Designing a minibinder for a Ruminococcus 4'-phosphopantetheinyl transferase

The target is a 4'-phosphopantetheinyl transferase family protein from Ruminococcus sp., or possibly one domain of it. The site combines an exposed strand, rich in greasy side chains, with neighbouring loops and helices.

Target sequence: MKDELILYLLRTAEDNIPPGLADCIWMLSKERRRRAERFRHEKDRISSLMTALLARCIISDELGVPAPEILFGRGRYGKPFVKGAEDFHFSVSHTGRTSVFISDGMPIGVDAEEADRDVSDFEGMAERSFSEAELAALEESSDKRQEFLRIWTHKEALVKMKGTGLNVLLKNEDSKSASENIF

Starting binder, 93 residues: MEEKADREEAKEILKELREAVKNKKDGDPVTRGNVIARIAILLYRLASKGNPELLKKVVEKLKELLKKLGLELEVTFKDNMIKIRVRRIERRR

Structure prediction before any mutation:
């Protein structure tokens, strides 16, 4: 069992599936491919597929298992795990052109969201899901949309990891790096 | 102005990292993961701005602090991906 936390953050520059990536889609389960087809916008579909492929590639590197040979199971709440490597806990999330993968030797979760996301019904969502203290924090905030997203991503991360979580808000500038070379 | 803001954010993250390592047995893995995620976002933003000298300084200072805390930090940039690995420096005894 590795006692280490690993985080990968990947951002894509393109709204289209790169040809090489399209050739790799066969490695994804039928269920995963169907889920990706439900997105209305092509960029969301690409990001979802990229996230799934990223996860498989990362797990392959970390576990030394060829990417096509990785077998996933589902836990009690539908959280995926790697069969034969149950101590390798991971979580993935995506938003816009950003994909996040995190792993640890203990249960872990991640939820990524755009900081400038327009959530038209966030007040209704908060009324249904937030505690009294969280609602008070929301009401006192000078920027209620941002506070909602901060609370929401934290709650989603906790759900994903069933006791361990990571919440990430991606600022507007963080989402603009599409065509820039890094180094 | 942006460089000053980035330096202040780095200082805040380092403070949170120190507290997270200090309180690890009190068990808030969300805080530990959050600090690592914030480091990744900061480093990615610095890399995107084309300020490699500040990026290098921040990475080296993070490595030094974590090493003093018994932790090893590895940061890899590859195309449009950043990888951060934090692990306990194991004994050599």
């Amino acid at each position: 069992m590795k006692d280490e936390l690993i985080l990968y953050l990947l951002r894509t520059a393109e709204d289209n599936i790169p040809p090489g990536l399209a050739d790799c889609i066969w490695m994804l389960s039928k269920e995963r491919r169907r889920r990706a087809e439900r997105f209305r916008h092509e960029k969301d579909r690409i990001s979802s597929l990229m996230t799934a492929l990223l996860a498989r590639c990362i797990i392959s590197d970390e576990l030394g298992v060829p990417a096509p040979e990785i077998l996933f199971g589902r836990g009690r709440y539908g959280k995926p795990f790697v069969k034969g490597a149950e101590d390798f806990h991971f979580s993935v999330s995506h938003t816009g052109r950003t994909s996040v993968f995190i792993s640890d030797g203990m249960p872990i979760g991640v939820d990524a969201e755009e900081a400038d996301r327009d959530v038209s019904d966030f007040e209704g969502m908060a009324e249904r899901s937030f505690s009294e203290a969280e609602l008070a924090a929301l009401e006192e905030s000078s920027d209620k949309r941002q506070e909602f997203l901060r609370i929401w991503t934290h709650k989603e991360a906790l759900v994903k990891m069933k006791g361990t979580g990571l919440n990430v808000l991606l600022k507007n500038e963080d989402s603009k790096s599409a065509s820039e070379n890094i180094f | 102005m942006e460089e000053k803001a980035d330096r202040e954010e780095a200082k805040e993250i380092l403070k949170e990292l120190r507290e997270a390592v200090k309180n690890k047995k009190d068990g808030d893995p969300v805080t530990r993961g959050n600090v690592i995620a914030r480091i990744a976002i900061l480093l990615y933003r610095l890399a995107s701005k084309g300020n490699p000298e500040l990026l290098k300084k921040v990475v080296e200072k993070l490595k030094e602090l974590l090493k003093k805390l018994g932790l090893e930090l590895e940061v890899t940039f590859k195309d449009n991906m950043i990888k951060i690995r934090v692990r306990r420096i194991e004994r050599r005894r």

The binder lays its second strand along target Leu5 to Arg11, pairing backbone to backbone, and rests its second helix alongside. Every structure and binding outcome here is computed, and nothing has been measured. Each mutant is made from the incumbent, the best design so far, and all swaps are in the binder.

Val86, in the second strand, forms a backbone hydrogen bond with target Leu5. After Val86Thr, how does the binder compare with the incumbent?

Result: It is predicted to bind comparably, and the incumbent stays. The backbone bond survives, although binder Ile82 stops packing against target Leu9. Threonine has valine's branched, strand-friendly shape, which probably makes it an easy substitute.

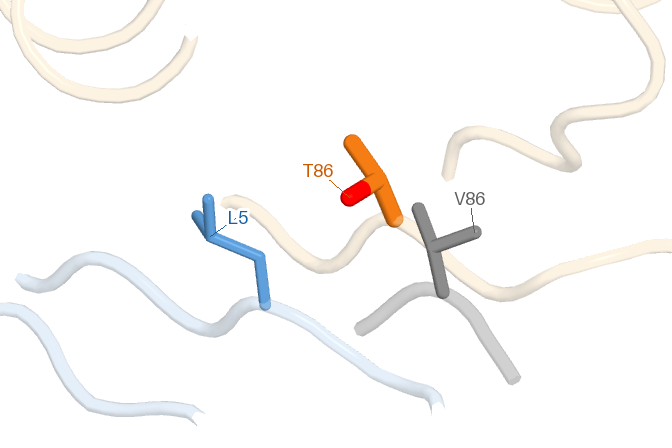
Val86Thr beside target Leu5, with the old side chain gray, the new one orange and target residues blue. Dashes in these pictures mark polar contacts in a single prediction; the text counts only contacts that most of the models share.

Phe77, in the first strand, has no lasting contact with the target. Is the Phe77Tyr mutant a stronger binder?

Result: No, it is predicted to bind about as well and is set aside. Tyrosine makes no lasting contact either, so its hydroxyl seems to have nothing to offer the interface.

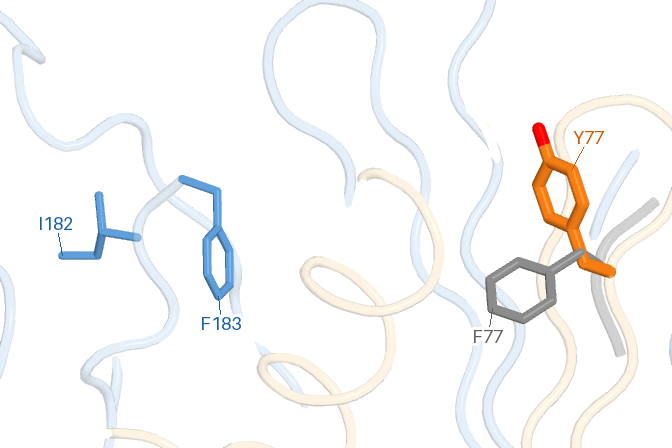
Phe77Tyr with target Ile182 and Phe183.

Loop residue Asp79 has no steady partner, Val86 pairs with target Leu5, and Arg87 lies against target Glu4. Do Asp79Glu, Val86Asp and Arg87Val together weaken binding?

Result: Yes, predicted binding is far weaker, with no reliable placement on the target. Adding negative charge and removing positive charge near acidic target Asp3 and Glu4 may be responsible, but no single swap can be blamed.

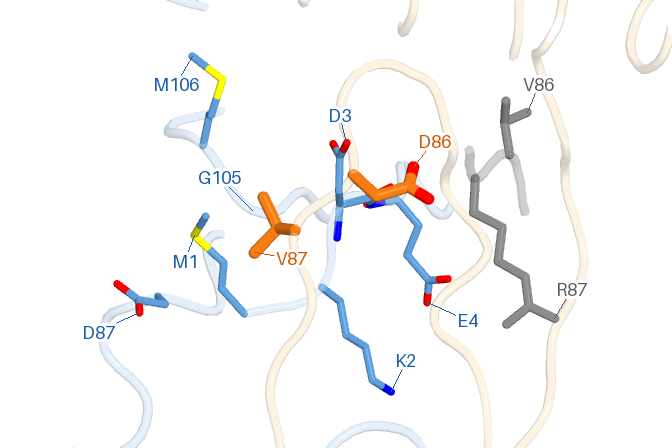
Arg87Val and Val86Asp laid onto the earlier pose, near target Lys2, Asp3 and Glu4.

Lys83 packs against target Ile6 and Tyr8, hydrogen-bonds to that tyrosine and forms a salt bridge with target Glu62. If Lys83Asp were the only difference, would binding remain the same?

Result: No, it is predicted to fall sharply, and the pose becomes uncertain. Aspartate is probably too short to cover the same surface, and it brings a like charge toward Glu62.

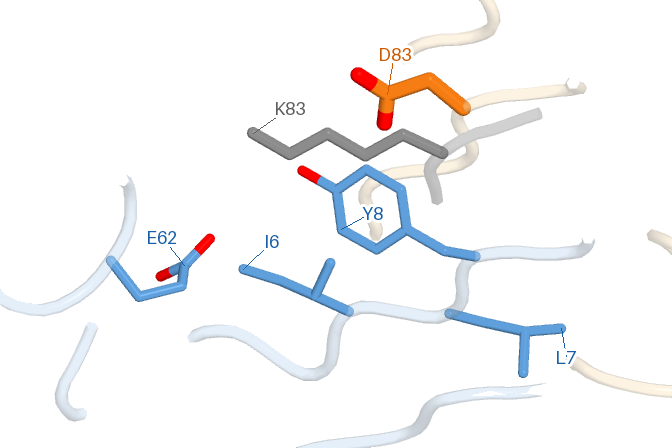
Lys83Asp with target Ile6, Leu7, Tyr8 and Glu62.

Ala37, in the second helix, touches target Leu166. Does Ala37Asn leave the target bound more firmly?

Result: Yes, more firmly by prediction, and this mutant becomes the incumbent. The binder shifts and Asn37 meets target Val110, while Lys83 loses its salt bridge to target Glu62. The larger side chain may seat the helix better, and that bridge appears dispensable.

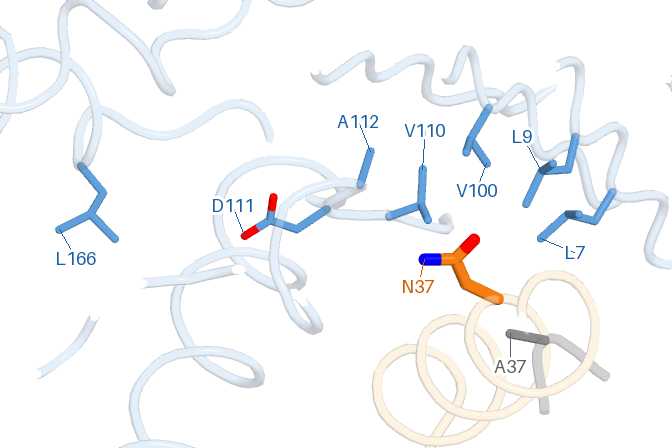
Ala37Asn among target Leu7, Leu9, Val100, Val110 and Leu166.

Val86 still pairs with the backbone of target Leu5. Following Val86Arg, how does binding compare with the incumbent's?

Result: It is predicted to be far worse. The backbone bond remains, but the binder moves. Asn37 trades target Val110 for Asn167 and Tyr44 gains a hydrogen bond to target Arg11, while Val30 leaves target Leu158 and Ile82 leaves target Leu9. Since threonine is tolerated, position 86 seems to prefer a compact, uncharged residue.

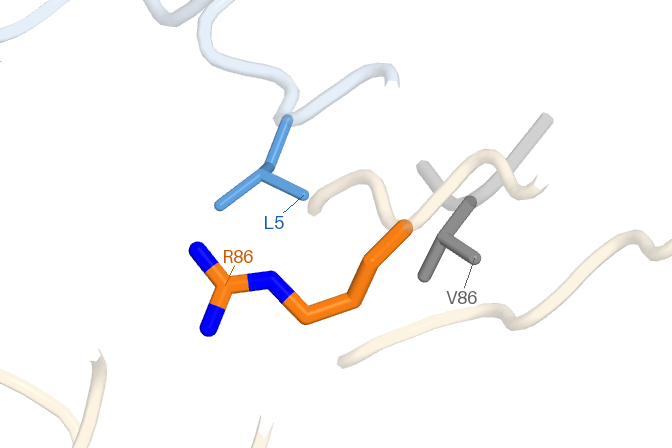
Val86Arg beside target Leu5.

Ala40 rests on target Leu9, Lys83 contacts target Ile6 and Tyr8, and terminal Arg93 has no steady partner. Is the mutant with Ala40Pro, Lys83Arg and Arg93Lys a stronger binder?

Result: No, it is predicted to be weaker. In a shifted pose, Pro40 meets target Leu7, and Arg83 packs on target Tyr8 and bridges to Glu62. Val30 loses target His154 and Leu158, and Asn37 loses target Val110. Proline tends to distort helices, making it a suspect, though it is not tested alone.

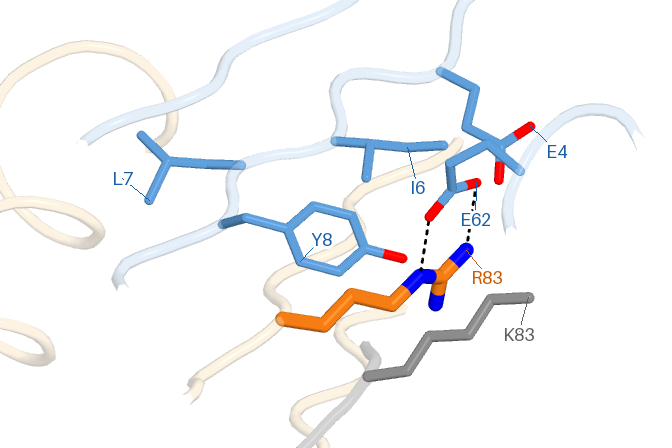
Lys83Arg with target Glu4, Ile6, Tyr8 and Glu62.

Pro29 grazes target Ile108, Arg38 grazes target Glu114, and Ile82 pairs with and packs against target Leu9. Do Pro29Ile, Arg38Ala and Ile82Lys make a weaker binder?

Result: Yes, much weaker by prediction, with no dependable pose. A charged lysine beside greasy Leu9 is a plausible cause, but the other swaps may contribute.

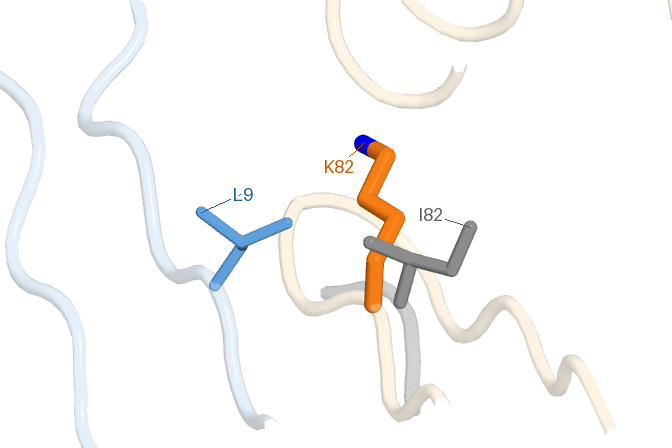
Ile82Lys beside target Leu9.

Val30 nestles against target His154, Leu158 and Met161, while Arg85 and Arg88 form salt bridges with target Glu4 and Asp3, respectively. Would binding hold steady with Val30Ile, Arg85Tyr and Arg88Asn?

Result: No, it is predicted to drop steeply, and the binder finds no settled position. Losing the arginines that face the target's acidic start could explain this, as could crowding at position 30.

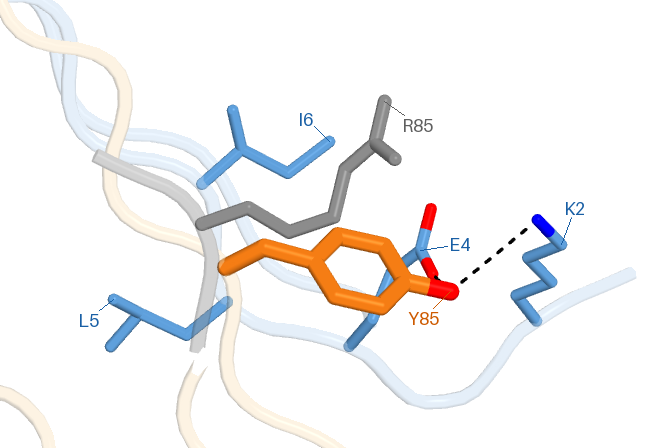
Arg85Tyr with target Lys2, Glu4, Leu5 and Ile6.

Asp28 hydrogen-bonds to target His154, Lys83 contacts target Ile6 and Tyr8, and Arg93 holds nothing steadily. Do Asp28Leu, Lys83Ile and Arg93Leu give a firmer grip?

Result: No, the predicted grip is far looser, and the placement is unreliable. These greasy side chains cannot replace the hydrogen bonds to His154 and Tyr8, although each swap's share of the loss is unknown.

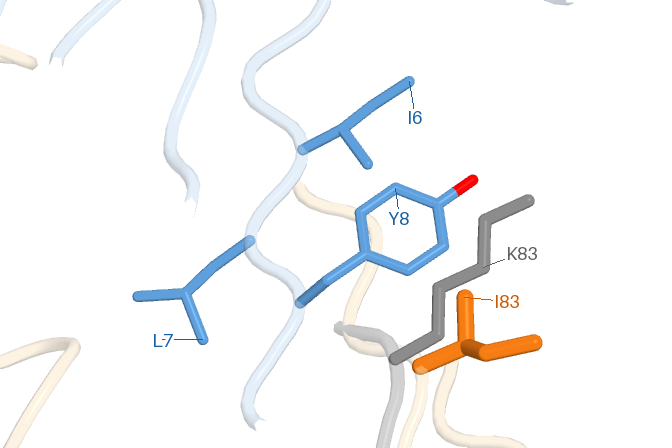
Lys83Ile laid onto the earlier pose, with target Ile6, Leu7 and Tyr8.

Asp28, with its hydrogen bond to target His154, now changes alone. How does Asp28Lys compare with the incumbent?

Result: It is predicted to bind far worse. Lys28 finds no steady partner and the binder shifts. Ile36 picks up target Phe183, but Val30 leaves target His154 and Leu158, and Asn37 leaves target Val110. The aspartate probably helps position this end of the helix.

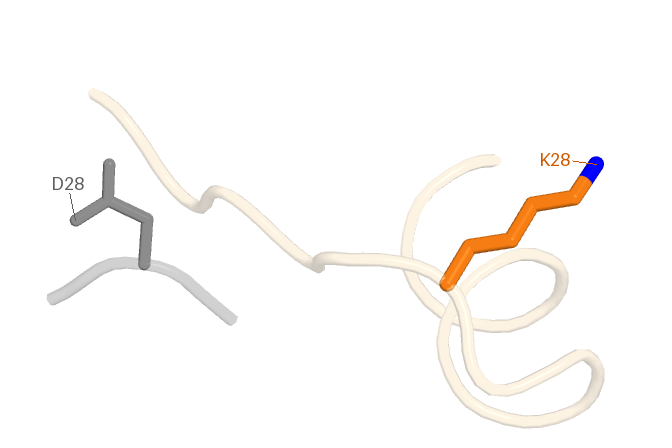
Asp28Lys, with the old binder laid onto the new pose and no target residue near enough to draw.

Ile84 pairs through its backbone with target Leu7. Is Ile84Leu a stronger binder?

Result: Yes, it is predicted to be stronger and becomes the incumbent, keeping Asn37. The backbone bond is unchanged, and the gains appear in the helix: Pro29 packs against target Pro107, Arg32 against target Ile108, and Asn34 hydrogen-bonds to the backbone of target Asp111. Leucine's different branching may let the helix settle more snugly.

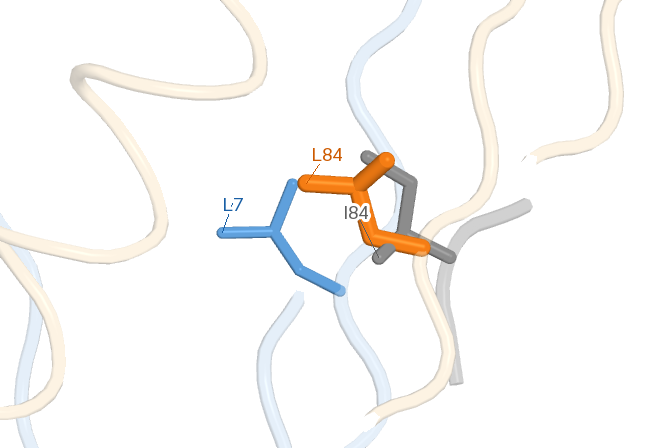
Ile84Leu beside target Leu7.

Asn80, in the loop before the second strand, hydrogen-bonds to the backbone of target Arg11 through both its own backbone and its side chain. Does Asn80Gly weaken binding?

Result: Yes, greatly, according to the prediction. Glycine only brushes target Leu9 to Arg11, the hydrogen bonds vanish, and Arg32 loses target Ile108. Asparagine seems to fasten this end of the strand pairing, which flexible glycine cannot do.

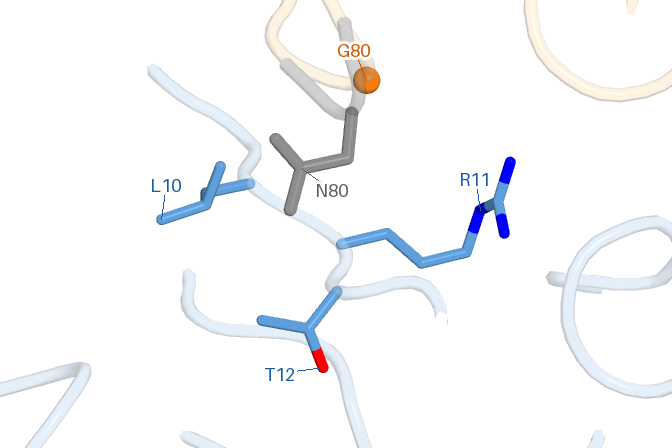
Asn80Gly with target Leu10, Arg11 and Thr12.

Pro29 contacts the target loop from Pro107 to Gly109, Val30 packs against target Gly109, His154, Ala157 and Met161, and Ile82 pairs with target Leu9. Would binding remain the same with Pro29Asn, Val30Ala and Ile82Val?

Result: Yes, it is predicted to stay about the same, so the incumbent stands. Asn29 hydrogen-bonds to target Asp104 and the Pro107 backbone, Ala30 touches target Ala157, Leu158 and Met161, and Val82 keeps the pairing. Thr31 and Asn34 gain hydrogen bonds to the target helix, while Arg32 loses target Ile108. Gains and losses may cancel.

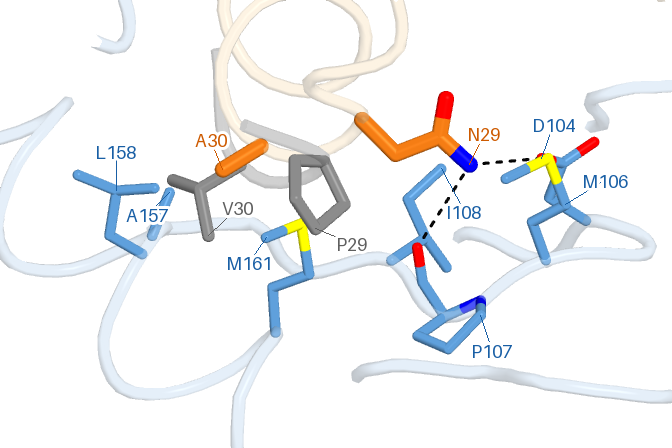
Pro29Asn and Val30Ala with target Asp104, Pro107, Ile108, Ala157, Leu158 and Met161.

Val30 sits against the target helix around Ala157, Lys83 contacts target Ile6 and Tyr8, and Arg87 forms a salt bridge with target Glu4. Do Val30Asp, Lys83Gln and Arg87Met hold the target more firmly?

Result: No, far less firmly by prediction. Asp30 loses the helix and merely skims target Ile108 and Gly109. Gln83 keeps target Tyr8 but not Ile6, and Met87 touches target Glu4 without a salt bridge. Added contacts from Arg85 and Arg88 do not compensate. A charge facing a greasy patch probably hurts, though the swaps cannot be separated.

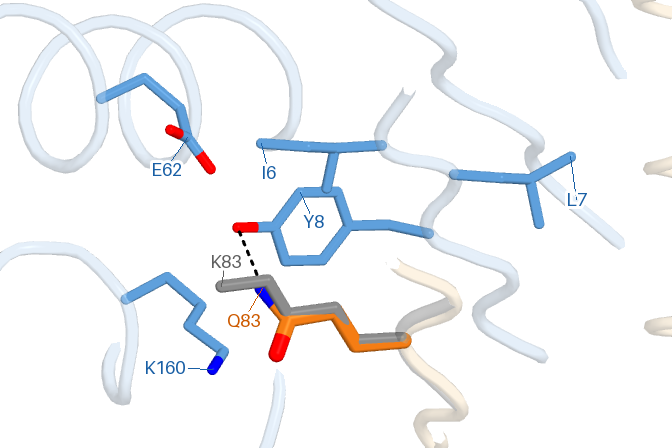
Lys83Gln, with the old binder laid onto the new pose, near target Ile6, Tyr8, Glu62 and Lys160.

Pro29 lies on the target loop around Ile108, Tyr44 packs against target Leu9 and Arg11, and Ile82 pairs with target Leu9. Following Pro29Asn, Tyr44Asp and Ile82Val, how does the binder compare?

Result: It is predicted to bind better, and all three swaps join the incumbent. Asp44 keeps its packing and adds a salt bridge to target Arg11. Asn29 again bonds to target Asp104 and Pro107, and Val82 stays paired. Lys83 and Arg85 both bridge to target Glu62, while contacts with target Ile108 and Asp111 from Arg32 and Asn34 lapse. Compared with the earlier Asn29 and Val82 mutant, this one both gains Asp44 and retains Val30, so either could account for the difference.

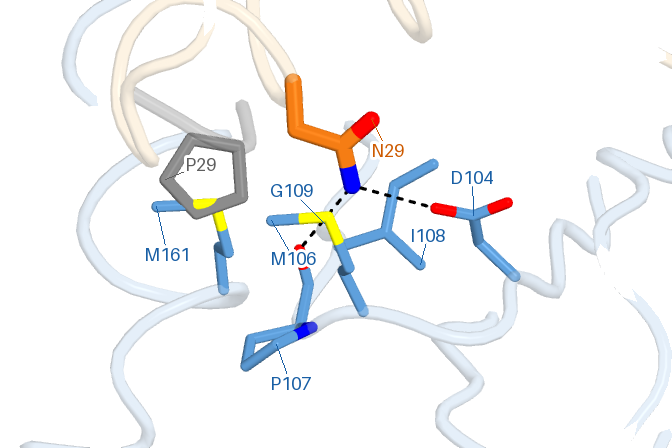
Pro29Asn with target Asp104, Met106, Pro107, Ile108 and Gly109.

Val82 pairs with the backbone of target Leu9. Is Val82Tyr a stronger binder?

Result: No, it is predicted to be far weaker. That pairing persists and Lys83 regains target Ile6, but Asn80 loses its hydrogen bonds to target Arg11, and Asn37 loses target Val100. The bulky ring probably pries open this end of the interface.

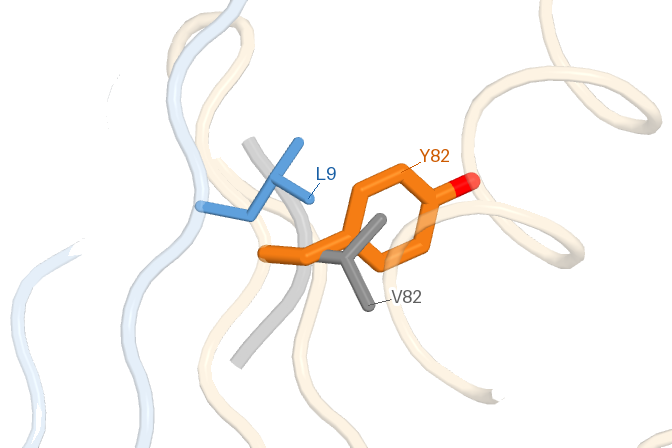
Val82Tyr beside target Leu9.

Lys83 packs against and hydrogen-bonds to target Tyr8, and bridges to target Glu62. Does Lys83Arg on its own weaken binding?

Result: No, predicted binding is equivalent, and the incumbent stays. Arginine keeps these contacts and adds target Ile6, while Arg85 gives up target Glu62. Either long, positive side chain seems to serve, which suggests that the earlier loss with Arg83 came from the accompanying swaps.

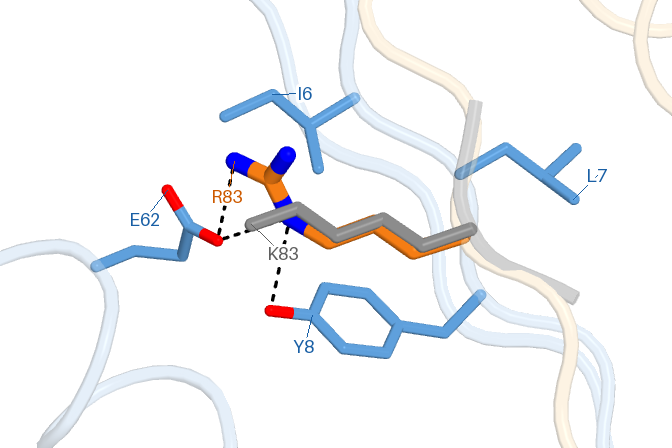
Lys83Arg with target Ile6, Leu7, Tyr8 and Glu62.

The best design carries Pro29Asn, Ala37Asn, Tyr44Asp, Ile82Val and Ile84Leu. It is predicted to bind far better than the starting binder, with a confidently modelled interface.

Final sequence: MEEKADREEAKEILKELREAVKNKKDGDNVTRGNVINRIAILLDRLASKGNPELLKKVVEKLKELLKKLGLELEVTFKDNMVKLRVRRIERRR

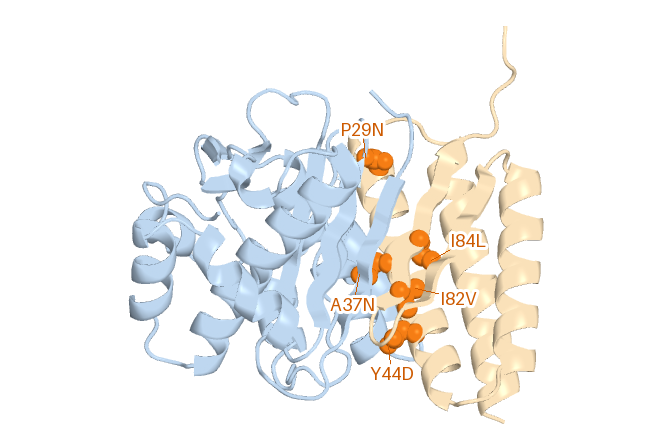
The final complex, with the target pale blue, the binder pale orange and side chains that differ from the start as orange spheres.

For this target, the predictions favor an unbroken strand pairing in which binder positions 80, 82, 84 and 86 meet target Arg11, Leu9, Leu7 and Leu5. They prefer asparagine at 80, valine or isoleucine at 82, leucine at 84, and valine or threonine at 86. Position 83 suits lysine or arginine beside target Tyr8 and Glu62. Arginines at 85, 87 and 88 complement target Glu4 and Asp3, though they are only ever changed alongside other residues.

On the binder's helix, the predictions favor aspartate at 28, a small greasy residue at 30 against the target helix around Leu158, and asparagine at 37 near target Val110. Arg32 bridges to target Asp104, and Ile36, Ala40 and Ile41 cover the target's strand leucines. Asn29 and Asp44 add polar links to target Asp104 and Arg11, with support only as part of a combination.

The predictions argue against lysine at 28, glycine at 80, a bulky ring at 82, aspartate at 83 and arginine at 86. With less certainty, they also discourage proline at 40 and charged residues at 30 or 82.